Mutating a nanobody against ribonuclease VapC

The target is ribonuclease VapC from the Terrabacteria group, possibly a single domain of the protein.

Target sequence: MADLLVDTDVFVDHLRGHRSLTVGSDRLFYSTITRAELFAGRATQEDAVRLLLSPFAEVGVDRAIAERAGRLRRELAILLPDALIAATALERQLTLVTRNVGDFAPIPDLAVRQPD

Starting nanobody, numbered sequentially along the chain: QVQLVESGGGSVQAGGSLRLSCAASGSSLNKYIVGWFRQAPGKEREGVAALLVAVGFSYYADSVKGRFTVSLDNAKNTVYLQMNSLKPEDTALYYCAAVPPGPFAQLRSEYYDYWGQGTQVTVSA

Modelled complex:
């Protein structure tokens, strides 16, 4: 059993027409960073984004996540949104679900899996 | 509020196909996640597939990925489970269930409020 943190790109794929996610009986989470990224879209339909996220549990960025993300960015030169998402997964012991495995590959101890 | 009735179960040989129906009354399925669950004798009930009806986003267990597809007929207020390439291990009593969208409700049966009676699927070798 895994608790899964679903990255932004999985939701973006849905908005572009890829309309499914392979899961088990796992619990599914997303970061408030992901909510911000989805709402940043120029043609965003906000009610559709709210509905899409509604079956997932939201994780906010607290002090521990923020400090870990800062360390990750400093040590590994990864972009801050990715660092925050990775730090969320590490602090909450979640497996990250993303198509963008390469951006997260340098991060030690991060469990990563693809959505398909 | 919503009442669910499954149909379409039956017997089929391995490699065959079946389509299950979950007809809803009393409320529009657009207000719900609709999940398909199955239980084989001596096993725990497990989630198979689910549909967030209003936005058309679906979820699949790894064991059925690529073989099963959920879909909606909005005019009939009915969700379907198309089951292709059936295997003997797919033999089970299949249930549909519904719940208003909320955290963790995809394939976890404990979060679902409304349940159908079940329809039997038997896949022979």
């Amino acid at each position: 059993m895994a608790d899964l943190l679903v990255d932004t790109d999985v939701f973006v794929d849905h908005l572009r027409g890829h309309r499914s996610l392979t899961v088990g009986s796992d619990r599914l989470f997303y970061s408030t960073i992901t909510r911000a990224e989805l709402f940043a879209g120029r043609a965003t339909q906000e009610d559709a984004v709210r509905l899409l996220l509604s079956p997932f549990a939201e994780v906010g960025v607290d002090r521990a996540i923020a400090e870990r993300a800062g360390r990750l960015r400093r040590e590994l030169a990864i972009l801050l949104p990715d660092a925050l998402i990775a730090a969320t997964a590490l602090e909450r012991q979640l497996t990250l679900v993303t198509r963008n495995v390469g951006d997260f590959a340098p991060i030690p101890d991060l469990a990563v899996r693809q959505p398909d | 509020q919503v009442q669910l009735v499954e149909s379409g179960g039956g017997s089929v040989q391995a490699g065959g196909s079946l389509r299950l129906s979950c007809a809803a009354s009393g409320s529009s399925l657009n207000k719900y996640i609709v999940g398909w669950f199955r239980q084989a004798p001596g096993k725990e009930r497990e989630g198979v597939a689910a549909l967030l009806v209003a936005v058309g986003f679906s979820y699949y267990a790894d064991s059925v990925k690529g073989r099963f597809t959920v879909s909606l007929d909005n005019a009939k207020n009915t969700v379907y489970l198309q089951m292709n390439s059936l295997k003997p291990e797919d033999t089970a009593l299949y249930y549909c269930a519904a719940v208003p969208p909320g955290p963790f409700a995809q394939l976890r049966s404990e979060y679902y409020d409304y349940w159908g009676q079940g329809t039997q699927v038997t896949v022979s070798a």

All the structures and binding outcomes here are computational predictions, not measurements.

1. We begin with I33Y, in CDR1 of the nanobody, which is predicted to destabilize the complex severely. In the starting design, I33 rests against the target's P55, a simple meeting of nonpolar surfaces. With tyrosine there, no reliable binding geometry emerges, so we have no new contacts to inspect. A reasonable inference is that the long ring and its hydroxyl need more room than this site offers. The starting design remains the current lead.

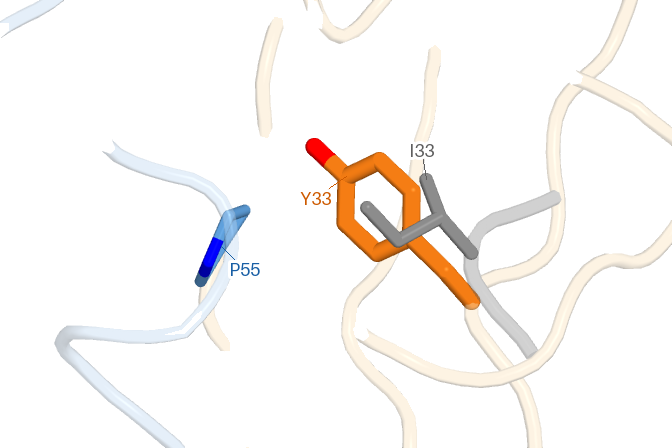
I33Y beside the target's P55, with the old side chain in gray, the new one in orange and target residues in blue. Only one of the repeated predictions is pictured each time, with dashes for its possible hydrogen bonds; the text counts only contacts that most of the models share.

2. Next comes A54G/V55A, in CDR2, and this mutant scores above the current lead. Position 54 only grazes the target's L51, before and after. At position 55, alanine keeps the valine's contact with that leucine, and its backbone gains a hydrogen bond to the target's H14. The nanobody's L52 now reaches the target's L51 as well. Smaller residues may let the loop settle closer to these helical positions, though we cannot divide the credit between the mutations. Both go forward in the new lead.

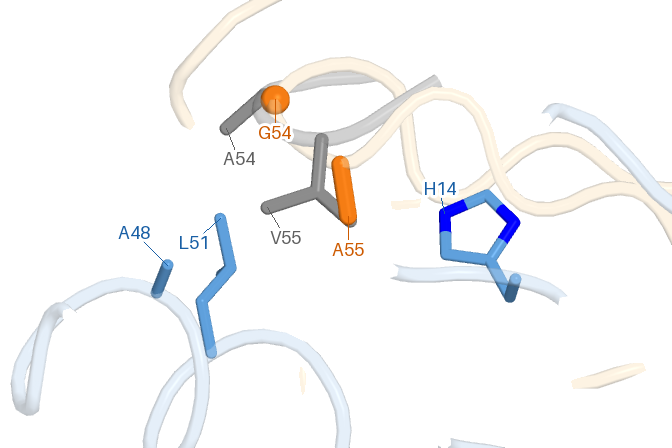
A54G/V55A with the target's H14, A48 and L51.

3. Y59L, also in CDR2, is predicted to be strongly deleterious. The tyrosine lies against the target's L21, L28 and F56, a hydrophobic patch well suited to a broad ring. Leucine keeps L21 and picks up V23, but lets go of L28 and F56. Nearby, the nanobody's F57 loses touch with the target's R19 and S20. Being hydrophobic is apparently not enough here, and the reach and flat face of the ring probably matter. We keep Y59.

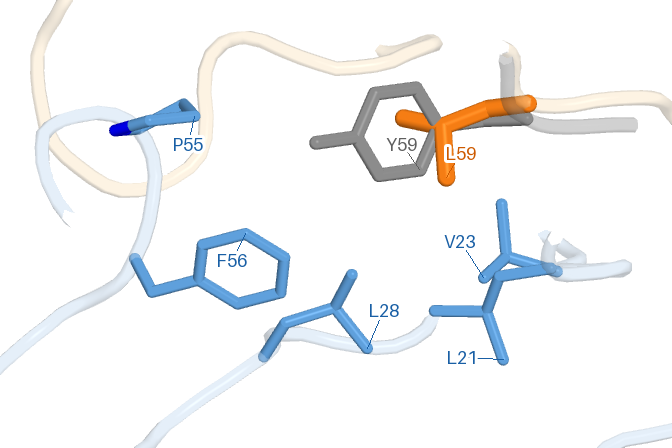
Y59L among the target's L21, V23, L28, P55 and F56.

4. The mutant F57S/F104L, which alters CDR2 and CDR3 together, scores far below the current lead. In the lead, the nanobody's F57 nestles among the target's H14, R19, S20, L21, L52 and F56. Its F104 covers the target's R27, L28, F29 and A57, and makes a backbone hydrogen bond with P55. Without these rings, the complex cannot be modelled with any confidence. This mutant alone cannot tell us which loss matters more, and neither mutation is kept.

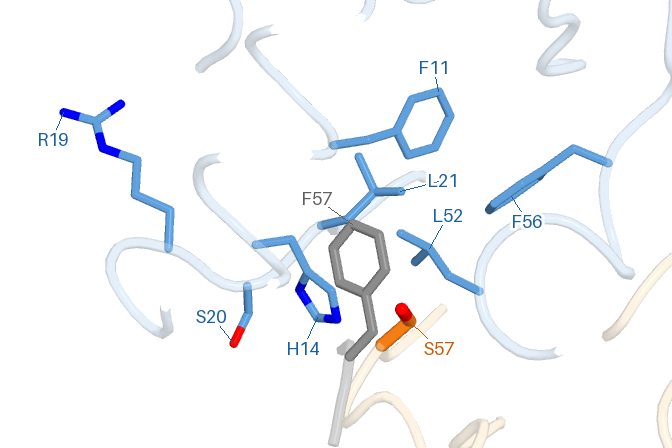
F57S with the target's F11, H14, R19, S20, L21, L52 and F56.

5. With R108Y, in CDR3, the complex is predicted to be greatly destabilized. The arginine lies along the target's R27. Tyrosine keeps that contact, adds D26, and hydrogen bonds to the target's backbone at S25 and R27. Elsewhere, the nanobody's Y60 gains a backbone hydrogen bond with the target's G24, while its Y59 loses the target's L21. On paper this is a richer interface, and the contacts do not really explain the result. Perhaps accommodating a rigid ring here disturbs the fit nearby. R108 stays.

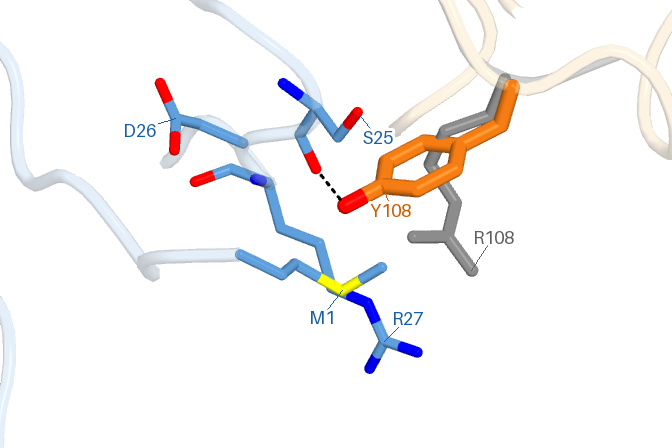
R108Y near the target's S25, D26 and R27.

6. Now we take F57S by itself, and it is predicted to be severely deleterious. Once again, no dependable pose is found. Serine is small and polar, and it presumably cannot fill the space that phenylalanine occupies between the target's H14, L21, L52 and F56. This mutation is enough to account for the collapse of the fourth mutant, although that does not tell us what F104L does alone. The current lead keeps F57.

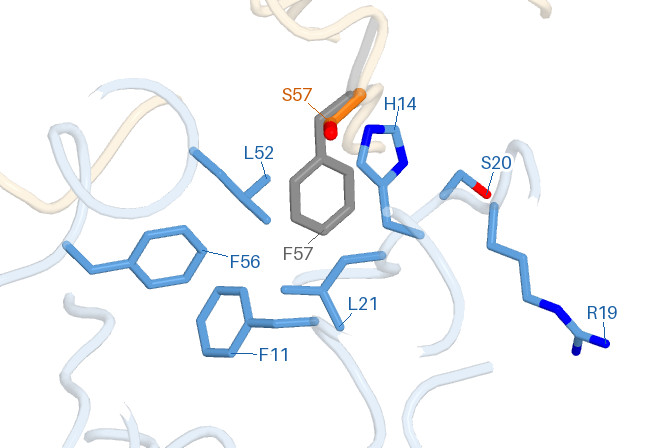
F57S laid onto the earlier design's pose, with the target's H14, R19, S20, L21, L52 and F56.

7. L107I, in CDR3, scores far below the current lead. The leucine sits against the target's V23, and the isoleucine mutant yields no trustworthy arrangement of the two proteins. These side chains have the same atoms and are both hydrophobic, but isoleucine branches right next to the backbone. That may hinder the shape the loop needs, or spoil its fit against the valine. Either way, a conservative-looking mutation can carry a large predicted cost. We keep L107.

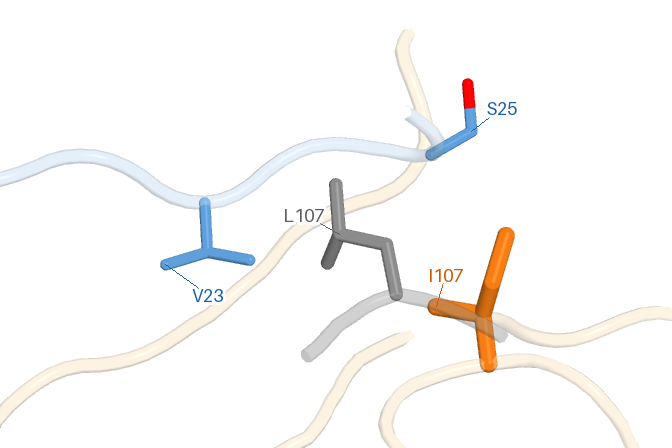
L107I beside the target's V23 and S25.

8. For G102R, also in CDR3, the prediction is that it stabilizes the complex. Glycine makes only glancing contact with the target's S54 and P55, and arginine does no more. The only other change is that the nanobody's I33 slips off the target's P55, so the contacts offer no explanation. Replacing glycine could restrain the loop, or the added charge could help at a distance, but these are guesses. R102 becomes part of the current lead.

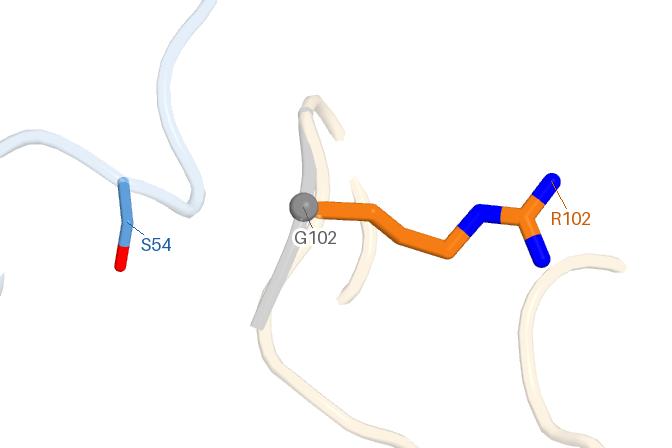
G102R near the target's S54.

9. F104L, this time on its own, is predicted to be deleterious. In the current lead, the phenylalanine touches the target's R27, F29 and A57. Leucine trades F29 for L28 and preserves the backbone hydrogen bond with P55. The nanobody's I33 returns to the target's P55, but its P103 loses the target's F56 and its R108 no longer leans on S25. With the loop in its present form, the ring may help to seat its neighbours. The lead is unchanged.

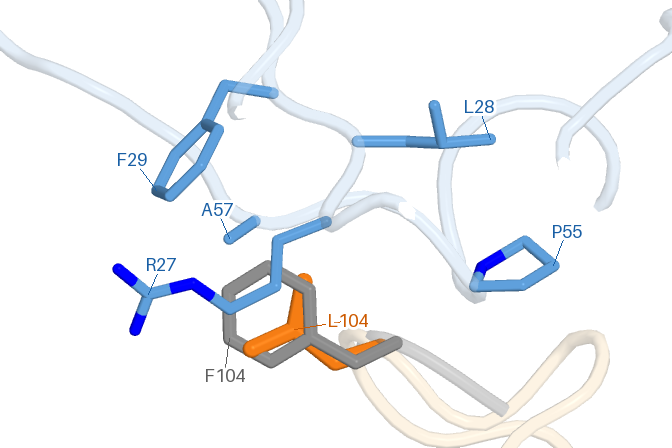
F104L with the target's R27, L28, F29, P55 and A57.

10. The pair R102G/F104R is predicted to be roughly neutral. Position 102 stays at the margin of the interface. Arginine at 104 gives up the ring's contacts and the backbone hydrogen bond, and merely brushes the target's P55. The nanobody's S58 loses its hydrogen bonds to the target's R19, and its F57 loses S20. In exchange, its I33, Y59 and D62 gain contact with the target's P55, V23 and T22, respectively. These shifts may offset one another, and they suggest that a ring at 104 is not indispensable. Neither mutation is adopted.

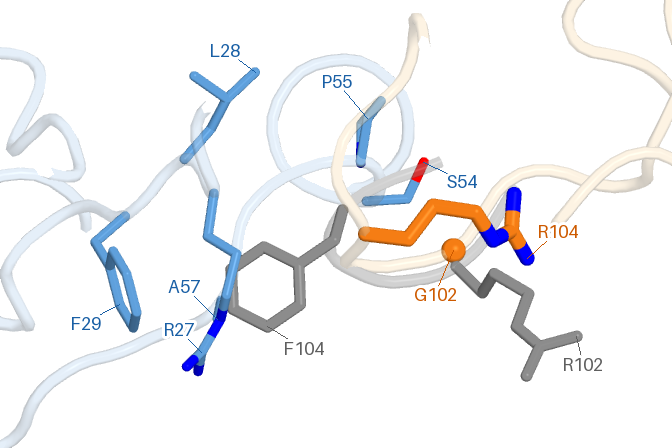
R102G/F104R with the target's R27, L28, F29, S54, P55 and A57.

11. F104L/Q106P, both in CDR3, scores above the current lead. L104 holds only the backbone hydrogen bond with the target's P55. P106 keeps the glutamine's contact with the target's L28, but gives up its contact and hydrogen bond with P55. Around them, the nanobody's A105 meets the target's R27, its I33 regains P55, and its Y59 gains V23 while losing F56. Its L107 loses the target's G24, and its R108 loses a hydrogen bond to S25. Since F104L alone was deleterious in this same lead, adding Q106P is what turns the result around. Proline may stiffen the loop in a useful shape while offering the target's L28 a nonpolar ring. Both mutations go forward.

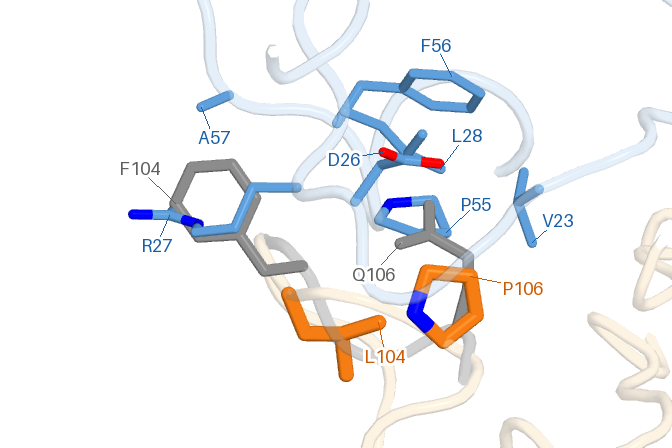
F104L/Q106P with the target's V23, D26, R27, L28, P55, F56 and A57.

12. S58K/L104F, spanning CDR2 and CDR3, is predicted to destabilize the complex. Lysine keeps the serine's backbone hydrogen bond with the target's L21 and adds a contact with S20. The restored phenylalanine keeps the hydrogen bond with the target's P55 and now lies against that residue, but does not recover R27, F29 or A57. With proline at 106, the ring may no longer reach its old site. No contact is lost, however, so the cause is uncertain and could lie with either mutation. The current lead stands.

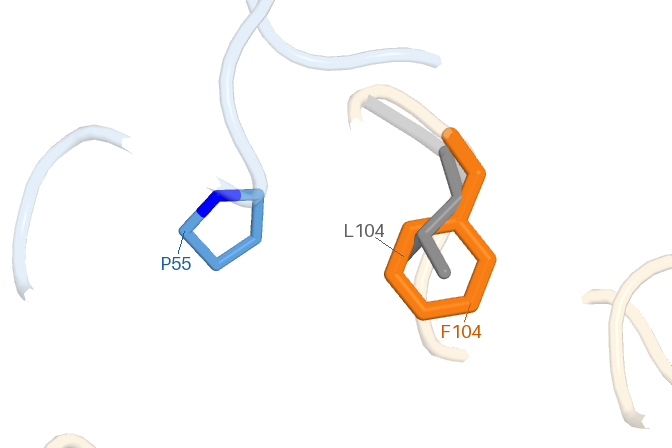
L104F beside the target's P55.

13. Back in CDR2, G54W scores below the current lead. Where glycine scarcely reaches the target's L51, tryptophan presses against both A48 and L51. But the nanobody's L52 and A55 both lose their own contact with that leucine. The bulky ring seems to prop the loop away from the helix, gaining contact at its neighbours' expense. That fits the earlier benefit of making this stretch smaller, and we keep G54.

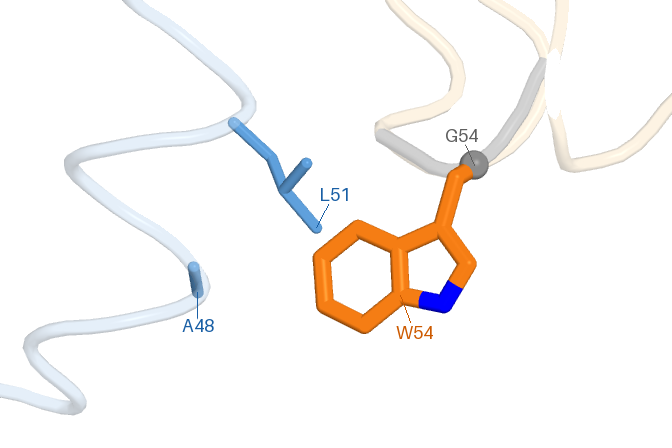
G54W against the target's A48 and L51.

14. The mutant S58K/A105P, with one mutation in CDR2 and one in CDR3, is predicted to be about neutral. Lysine again touches the target's S20 and retains the backbone hydrogen bond with L21, which does not call for any particular side chain. Proline at 105 meets the target's R27, just as alanine does. This hints that L104F was the costly part of the twelfth mutant, though A105P could be masking a penalty from the lysine. Neither mutation is carried forward.

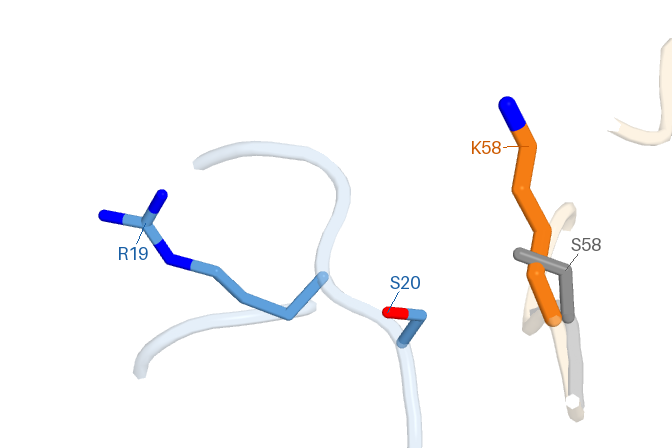
S58K near the target's R19 and S20.

15. P103A/L107G, both in CDR3, is predicted to be strongly deleterious. In the current lead, P103 rests on the target's F56 and A57, and L107 on its V23. The mutant has no convincing modelled pose. Both mutations remove nonpolar surface and give the backbone more freedom, so the loop may lose its shape along with its contacts. The sensitivity of position 107 is familiar from L107I, but we cannot separate the effects here. P103 and L107 stay.

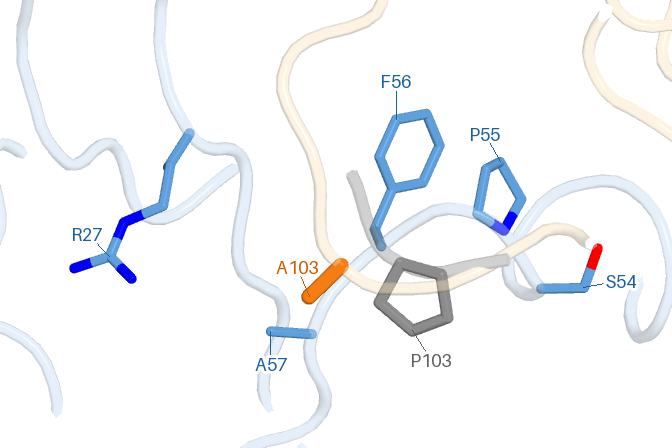
P103A with the target's R27, S54, P55, F56 and A57.

16. R108S, in CDR3, is predicted to be essentially neutral. In the current lead the arginine lies against the target's S25, and serine makes only marginal contact there. Neither the length nor the charge of arginine appears to contribute much at this point. Taken with R108Y in an earlier lead, this suggests a position that tolerates a small polar residue better than a bulky ring. The lead retains R108.

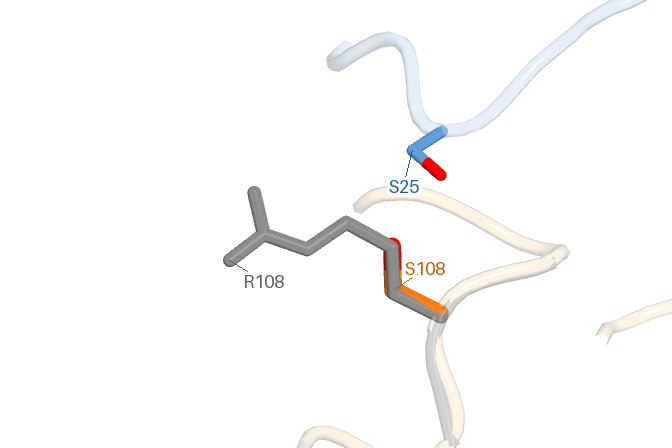
R108S beside the target's S25.

The best design overall is the eleventh mutant, which carries A54G/V55A/G102R/F104L/Q106P relative to the start. It scores far above the starting nanobody, and its interface is predicted with confidence.

Final sequence: QVQLVESGGGSVQAGGSLRLSCAASGSSLNKYIVGWFRQAPGKEREGVAALLVGAGFSYYADSVKGRFTVSLDNAKNTVYLQMNSLKPEDTALYYCAAVPPRPLAPLRSEYYDYWGQGTQVTVSA

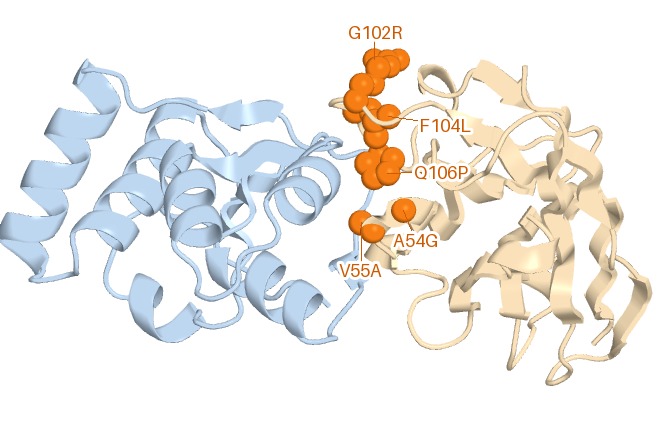
The whole final complex, with the target in pale blue, the nanobody in pale orange and the side chains that differ from the start as orange spheres.

So what does this target want? The predictions favor a binder that covers its hydrophobic surface with well-fitted side chains and pairs with its backbone. In CDR2, that means aromatic rings at 57 and 59, with F57 against the target's H14, L21 and L52, and Y59 against its L21, V23 and L28. Alongside them, the nanobody's S58 and framework Y60 make backbone hydrogen bonds with the target's L21, and Y60 also with V23. Small residues are favored at 54 and 55, next to the target's L51, and isoleucine is favored over tyrosine at 33, against the target's P55.

In CDR3, the predictions favor leucine at 107 against the target's V23, and proline at 106 against its L28, paired with leucine at 104, whose backbone bonds to the target's P55. Proline at 103, against the target's F56 and A57, is prudent to keep, although it is never varied alone. Arginine is favored at 102, for reasons the contacts do not reveal. The predictions argue against large rings at 33, 54 and 108, serine at 57, leucine at 59 and isoleucine at 107. They also caution against judging a mutation by the contacts it adds, since its effect on the neighbouring residues may matter more.